Engineer: The target is a putative DNA-binding domain-containing protein from Clostridium, possibly just one domain of it: MEINNYIFREDVEIECKEAKGGLPKDIWETYSSFANTSGGTIYLGVKEKKGDFTVSGVDTAEKILKEFWDNLNNPKKISSNILNESNVQVLDIDNNKVIKITVLKADRRQKPVYIGENPFNQGKHSGTFRRNYEGDYKCSNEEIKRMIADQLDRSQDSLIL

The starting minibinder is: SKEDIIKHYTEKFKKTQARLKREVEEAKGDPEKEKAAKEELESFEEDLENIIKDLELLAALNQ

Here is the predicted structure of the unmutated complex.
Amino acid sequence: MEINNYIFREDVEIECKEAKGGLPKDIWETYSSFANTSGGTIYLGVKEKKGDFTVSGVDTAEKILKEFWDNLNNPKKISSNILNESNVQVLDIDNNKVIKITVLKADRRQKPVYIGENPFNQGKHSGTFRRNYEGDYKCSNEEIKRMIADQLDRSQDSLIL
Amino acid sequence: SKEDIIKHYTEKFKKTQARLKREVEEAKGDPEKEKAAKEELESFEEDLENIIKDLELLAALNQ
């Protein structure tokens, strides 16, 4: 029931975002960064401060989810949807709604997972992102070229039918 | 295939280039807006030339 029990049960990358004002604008940088790195879980309606998690909730889960799926399924906005319905869950915690989004690591053939028209877009909130334990960072052009080169490599990936 | 992957990204670059060219045309008559649009287009076209060259080389080496 307590949010800490949900979070500590998963030994994965975690990103908590408040969502009382709706879908956070920076969720796509996190989606891109988790997909391109090691995966991770996004909790909407949770505040993190100095390692403590507090449920703040979402006001209208259905509206947030509709916006989330509409953007994720629009290839002009997000390069690819690597999620299925089971990756997005609404939790009821302390009479609050919390949205849990599990982003699996993208296959080498799916990388780069990026925001906008192409992976090299230089706009503030567009392009390709990667994760380290300090947050979401924009990939350099060289990192992006390496991801594309991995798509071109036929040795290891050709064994995956 | 390698050629399909290169074509895929080349098409995306062409779409971005076309959009930036339209924004320059739409900014005519507003000097500040036109200057910003032209600078973005020029920056993108410089990056585009180098990126496509590098991708073509990478595809050739994997043959």

Analyst: Nothing here is measured, so every structure and outcome is a computational prediction.

Engineer: What does R19→E + A59→I do to the binder?

Analyst: It is expected to reduce affinity. R19, on the binder's first helix, forms a salt bridge with the target's loop residue E117, while A59, on the second, only grazes target L152. The variant has no reliable placement. Putting like charges together is a plausible cause, though both swaps could contribute. The starting design remains the parent sequence.

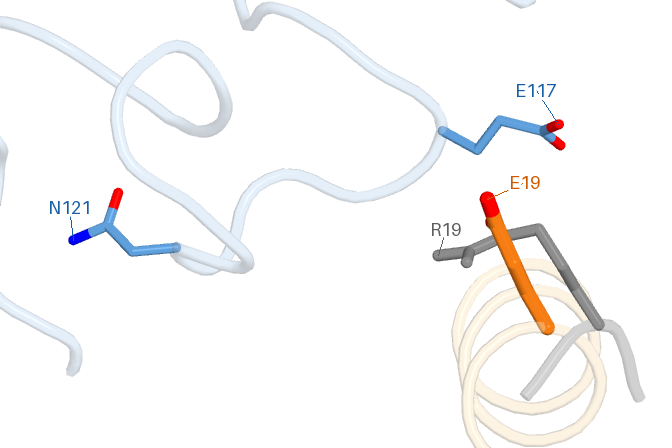
R19→E near target E117 and N121, with the old side chain gray, the new one orange and target residues blue. In every panel, a dashed line is a polar contact in that particular model; only those that persist from model to model count as bonds in the text.

Engineer: And K2→V + I5→D, at the start of the first helix?

Analyst: By the model, that design is less likely to bind. In the parent sequence, both residues rest on target L152, and I5 also meets Q151. No convincing complex forms after the swaps, perhaps because a charged aspartate suits a leucine surface poorly.

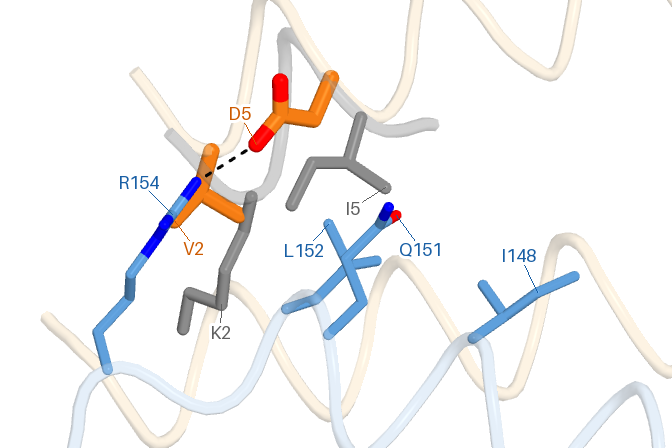
I5→D and K2→V beside target I148, Q151, L152 and R154.

Engineer: What about Y9→E + K12→N, further along?

Analyst: Predicted affinity falls. Binder Y9 lies against target P119 and I148 and hydrogen bonds to Q151, while K12 bonds to Y114 and touches N118. The variant's position is uncertain, and glutamate is probably a poor substitute for a ring on that nonpolar patch.

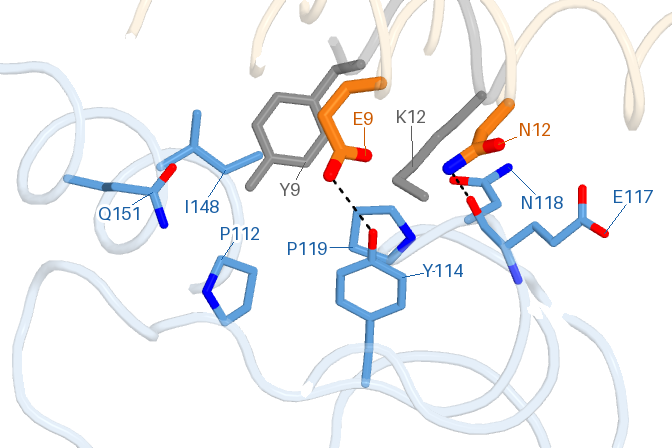
Y9→E and K12→N among target residues including Y114, P119, I148 and Q151.

Engineer: How does D47→Y + L55→F fare, on the second helix?

Analyst: Binding becomes less likely in the model. Binder D47 only brushes target N141, but L55 sits against I148. With both rings present, the binder finds no dependable position. Phenylalanine may be too bulky there, though the swaps can't be judged separately.

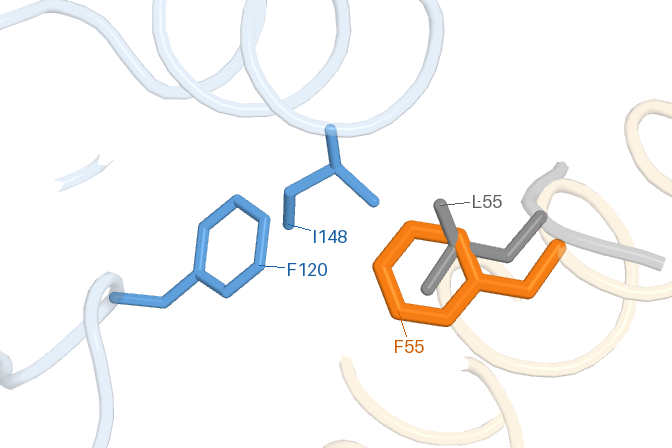
L55→F next to target F120 and I148.

Engineer: What happens with H8→T + N62→Q?

Analyst: Expected affinity is about the same, so neither swap is kept. Binder position 8 loses a faint contact with target Y114. Near the binder's end, N62 skims L152 and D153, and the longer Q62 settles against D153. These contacts seem peripheral.

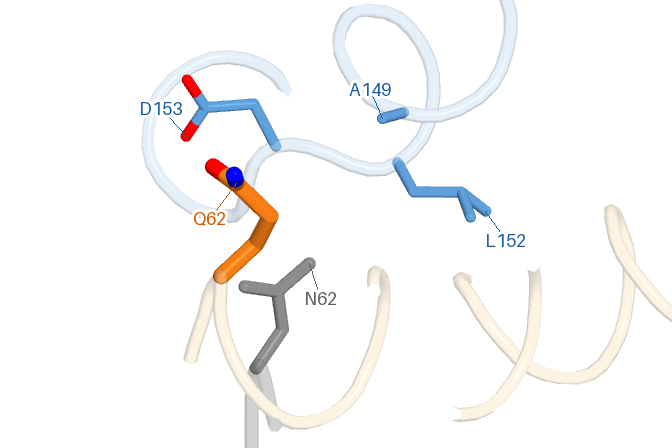
N62→Q near target A149, L152 and D153.

Engineer: And F13→L + D47→Q?

Analyst: This design is far more likely to bind, by the model, and becomes the parent sequence. Binder L13 touches target N118 and F120, as phenylalanine does. Q47 turns a marginal contact with N141 into a hydrogen bond, while K12 loses its bond to Y114. A better fit at 13 or a longer, uncharged side chain at 47 could be responsible.

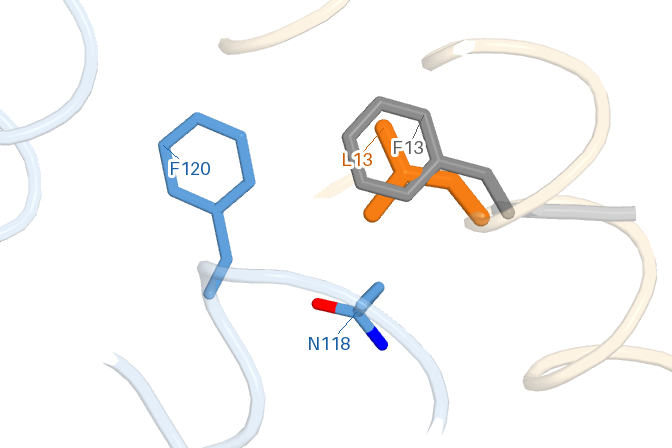
F13→L beside target N118 and F120.

Engineer: What does Q47→N + L58→I do from there?

Analyst: The prediction hardly moves, and the parent sequence stands. The shorter N47 scarcely reaches target N141, and I58 covers A149 as leucine does. That suggests the hydrogen bond to N141 is dispensable.

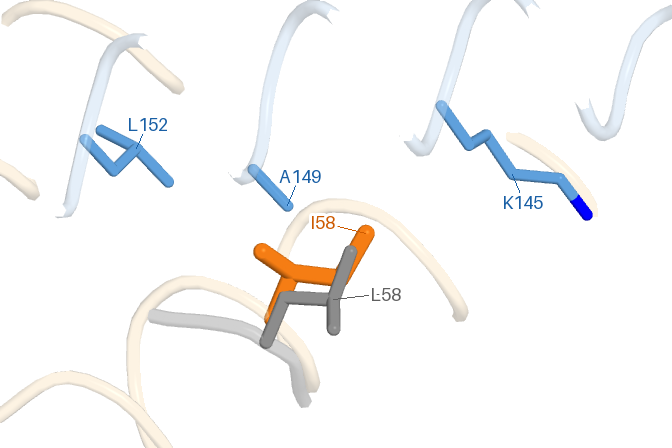
L58→I near target K145, A149 and L152.

Engineer: How about Q47→W + I51→T?

Analyst: Again, no real change in affinity is expected, and neither swap stays. Binder W47 trades the hydrogen bond for packing against target F120 and N141. T51 keeps isoleucine's contact with F120. The big ring may compensate for the smaller threonine a turn away.

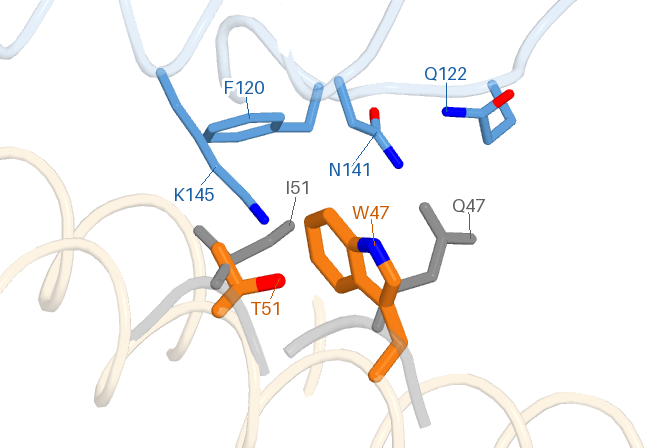
Q47→W and I51→T with target F120, Q122, N141 and K145.

Engineer: And K12→V + I51→F?

Analyst: The model makes this one less likely to bind. Binder position 12 still touches target N118, and F51 extends beyond F120 to K145 and I148. However, the binder shifts: L58 gains L152, but L55 leaves I148 and D54 stops packing against K145. The ring may be displacing its neighbours.

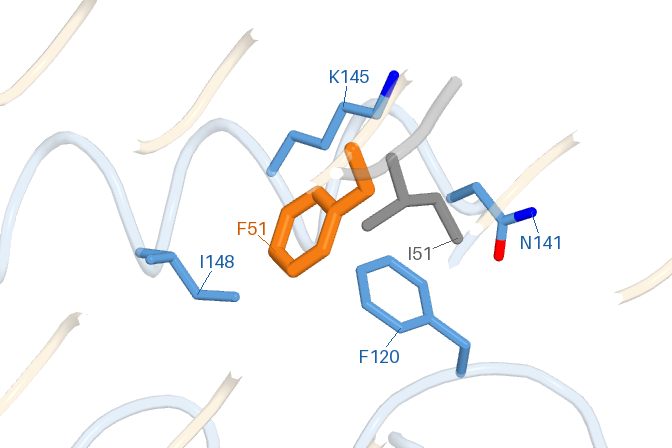
I51→F among target F120, N141, K145 and I148.

Engineer: What comes of T16→S + S43→D?

Analyst: Predicted binding stays level, so the parent sequence is unchanged. Serine retains threonine's hydroxyl and its hydrogen bonds to target E117 and N118, suggesting the methyl group adds little. Binder position 43 makes no lasting target contact either way.

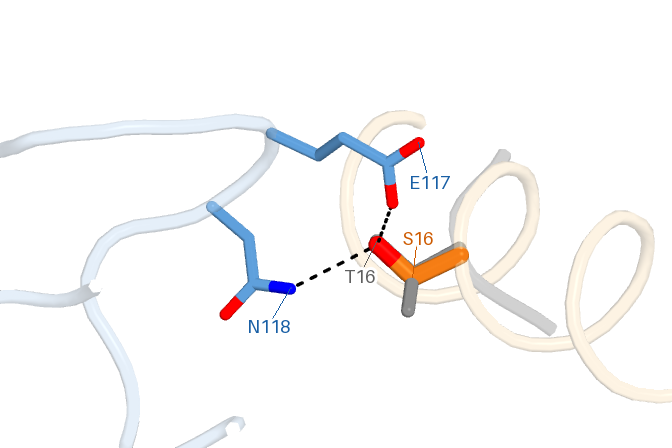
T16→S beside target E117 and N118.

Engineer: What about K2→N + N62→H, at the binder's two ends?

Analyst: They are expected to enhance affinity greatly, and both enter the parent sequence. Binder K2 lies against target L152 and R154, whereas N2 keeps L152 and hydrogen bonds to the backbone of D153. H62 rests on L152, which N62 only grazes. Removing a positive charge near R154 may help, as may either new contact.

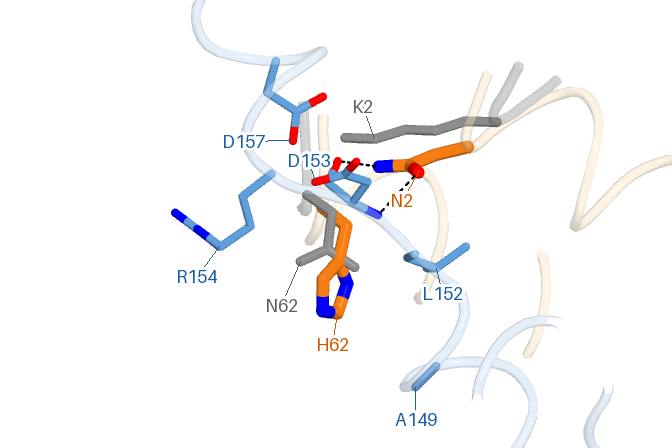
K2→N and N62→H around target A149, L152, D153, R154 and D157.

Engineer: And N2→I + L58→Q?

Analyst: Expected affinity drops sharply. Binder I2 still meets target L152, but its side chain cannot hydrogen bond to D153. The polar Q58 gives up leucine's packing on A149 for glancing contacts. Either loss could matter, and a new contact between binder K12 and target Y114 evidently doesn't make up for them.

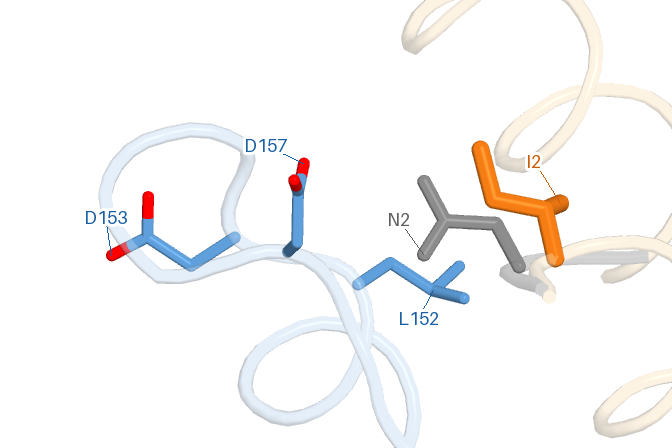
N2→I near target L152, D153 and D157.

Engineer: How does K12→R + L55→A do?

Analyst: It is much less likely to bind, according to the model. Binder K12 by now only skims the target loop, while L55 nestles against F120 and I148. The variant can't be placed reliably, and I suspect alanine leaves a hydrophobic gap.

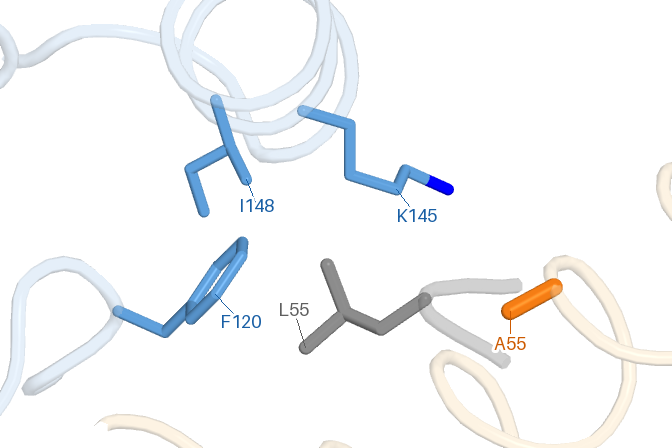
L55→A, laid onto the parent sequence's pose, with target F120, K145 and I148.

Engineer: What about K12→G + L58→I?

Analyst: Modelled affinity is essentially unchanged, and the swaps are not adopted. G12 stays loosely near target E117 and N118, so lysine appears unnecessary. I58 keeps A149 and adds K145. Binder H8 and H62 gain hydrogen bonds to Y114 and the A149 backbone, without evident benefit.

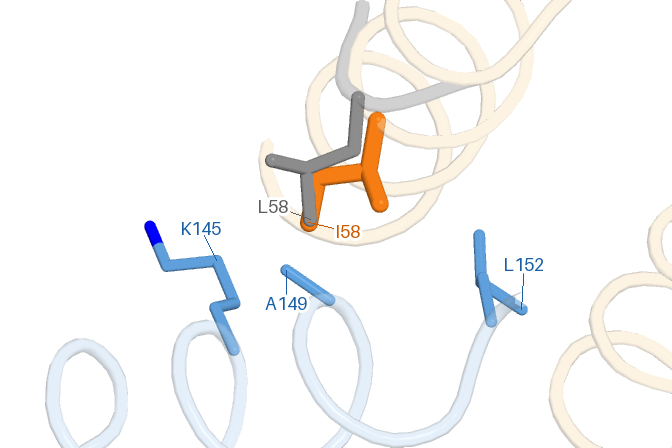
L58→I alongside target K145, A149 and L152.

Engineer: And Y9→L + L13→Q?

Analyst: A large loss of affinity is predicted, with no trustworthy complex. Leucine lacks the ring that binder Y9 lays on target P119 and I148, and the hydroxyl that can bond to Q151. Glutamine puts a polar group where L13 meets N118 and F120. Both could be costly.

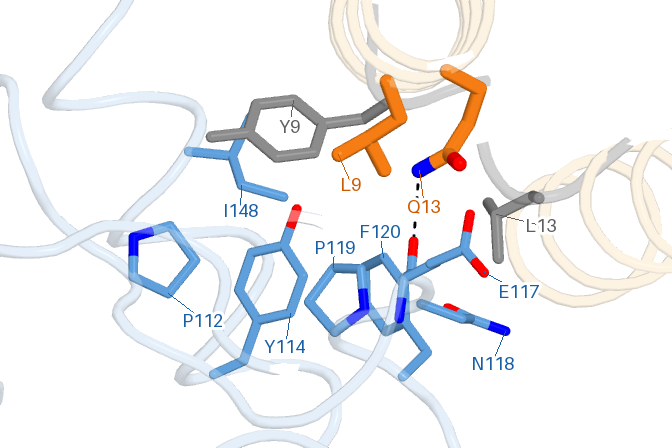
Y9→L and L13→Q among target residues including N118, P119, F120 and I148.

Engineer: What follows from N2→V + I5→F?

Analyst: The design is far less likely to bind in the model, and its placement is unresolved. Valine cannot reproduce binder N2's bond to the target's D153 backbone. Phenylalanine may also crowd the spot where I5 fits against Q151 and L152.

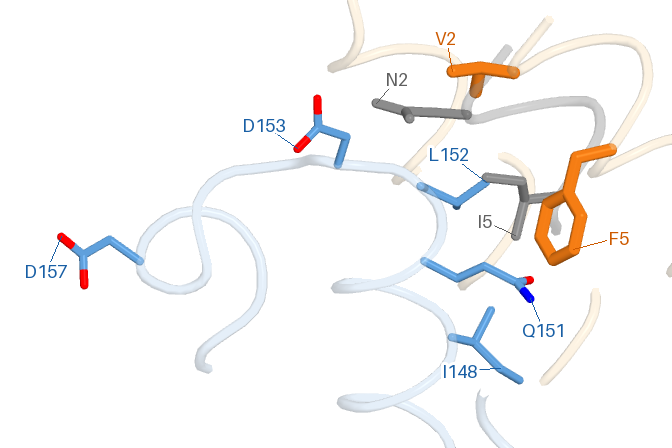
I5→F and N2→V near target I148, Q151, L152, D153 and D157.

Engineer: How about Y9→W + I51→L?

Analyst: This pair is expected to enhance affinity, and the design becomes the parent sequence. Binder W9 keeps target I148 and the hydrogen bond to Q151, and reaches P112 and Y114 in place of P119. L51 moves from F120 to K145 and I148. The binder shifts too, taking L13 from N118 and F120 to P119, and T16's bond onto the E117 backbone. The broader ring may cover the loop better, but the credit can't be divided.

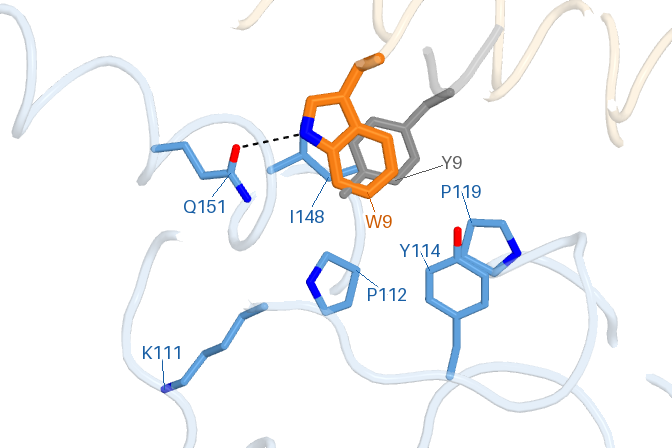
Y9→W among target K111, P112, Y114, P119, I148 and Q151.

Engineer: And R19→K + E40→D?

Analyst: Binding looks about as likely as before to the model, so neither is carried forward. Lysine preserves the salt bridge with target E117. The shorter D40 loses the hydrogen bonds that binder E40 makes to N118 and N121, which therefore seem to contribute little.

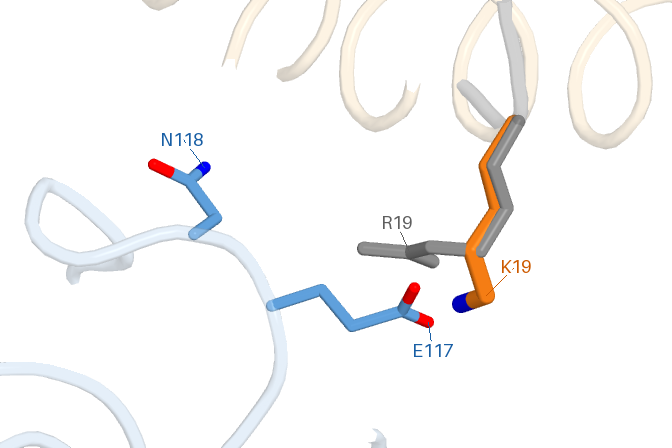
R19→K beside target E117 and N118.

Engineer: What does L20→V + L51→I do?

Analyst: It is expected to reduce affinity substantially. Binder position 20 loses only a faint touch on target N118, and I51 meets K145 and I148 just as leucine does. The contacts don't explain a drop this large, especially as earlier parent sequences carry I51.

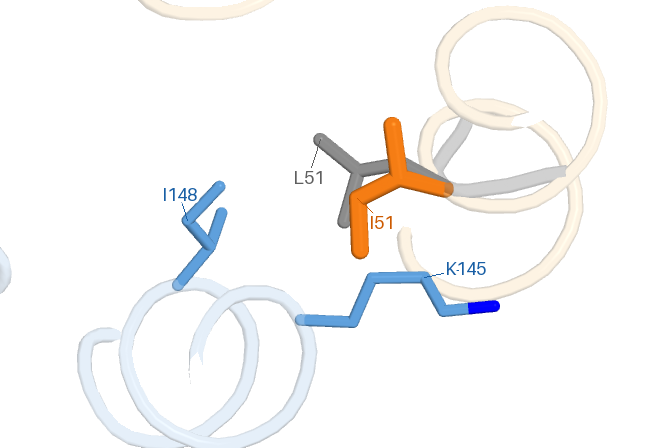
L51→I against target K145 and I148.

Engineer: Which design comes out best overall?

Analyst: The one carrying K2→N + Y9→W + F13→L + D47→Q + I51→L + N62→H. By the model, it is far more likely to bind than the start, and its interface is confidently predicted.

Its sequence is: SNEDIIKHWTEKLKKTQARLKREVEEAKGDPEKEKAAKEELESFEEQLENLIKDLELLAALHQ

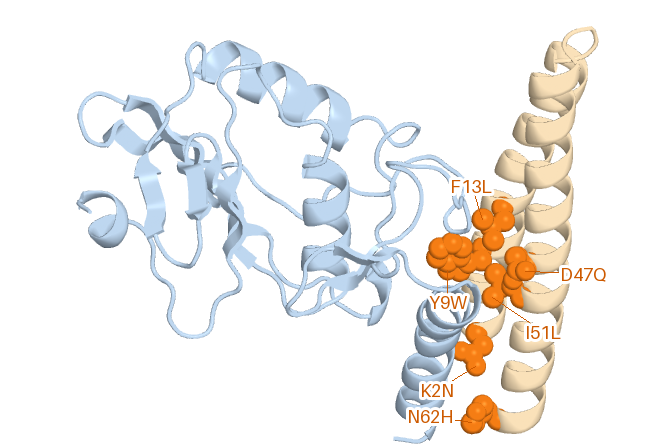
The whole final complex, with the target pale blue, the binder pale orange and side chains that differ from the start as orange spheres.

Engineer: So what does this target want from a binder?

Analyst: The predictions favor nonpolar cover for the target's helix at I148, A149 and L152, and for its loop from P112 to F120. On the binder's first helix, that means isoleucine at 5, leucine at 13 and an aromatic at 9 that can hydrogen bond to Q151. On the second, F44 meets F120, leucines suit 51 and 55, and leucine or isoleucine suits 58.

Around that core, they favor a hydroxyl at binder position 16 and a positive charge at 19, both facing target E117. Asparagine at 2, histidine at 62 and glutamine at 47 accompany the large predicted gains, although N2's backbone bond is absent from the final complex and 47 accepts other uncharged residues.

Because the swaps come in pairs, the cautions are tentative. The predictions argue against acidic residues at 5, 9 or 19, glutamine at 13 or 58, valine or isoleucine at 2, alanine at 55, and phenylalanine at 5, 51 or 55.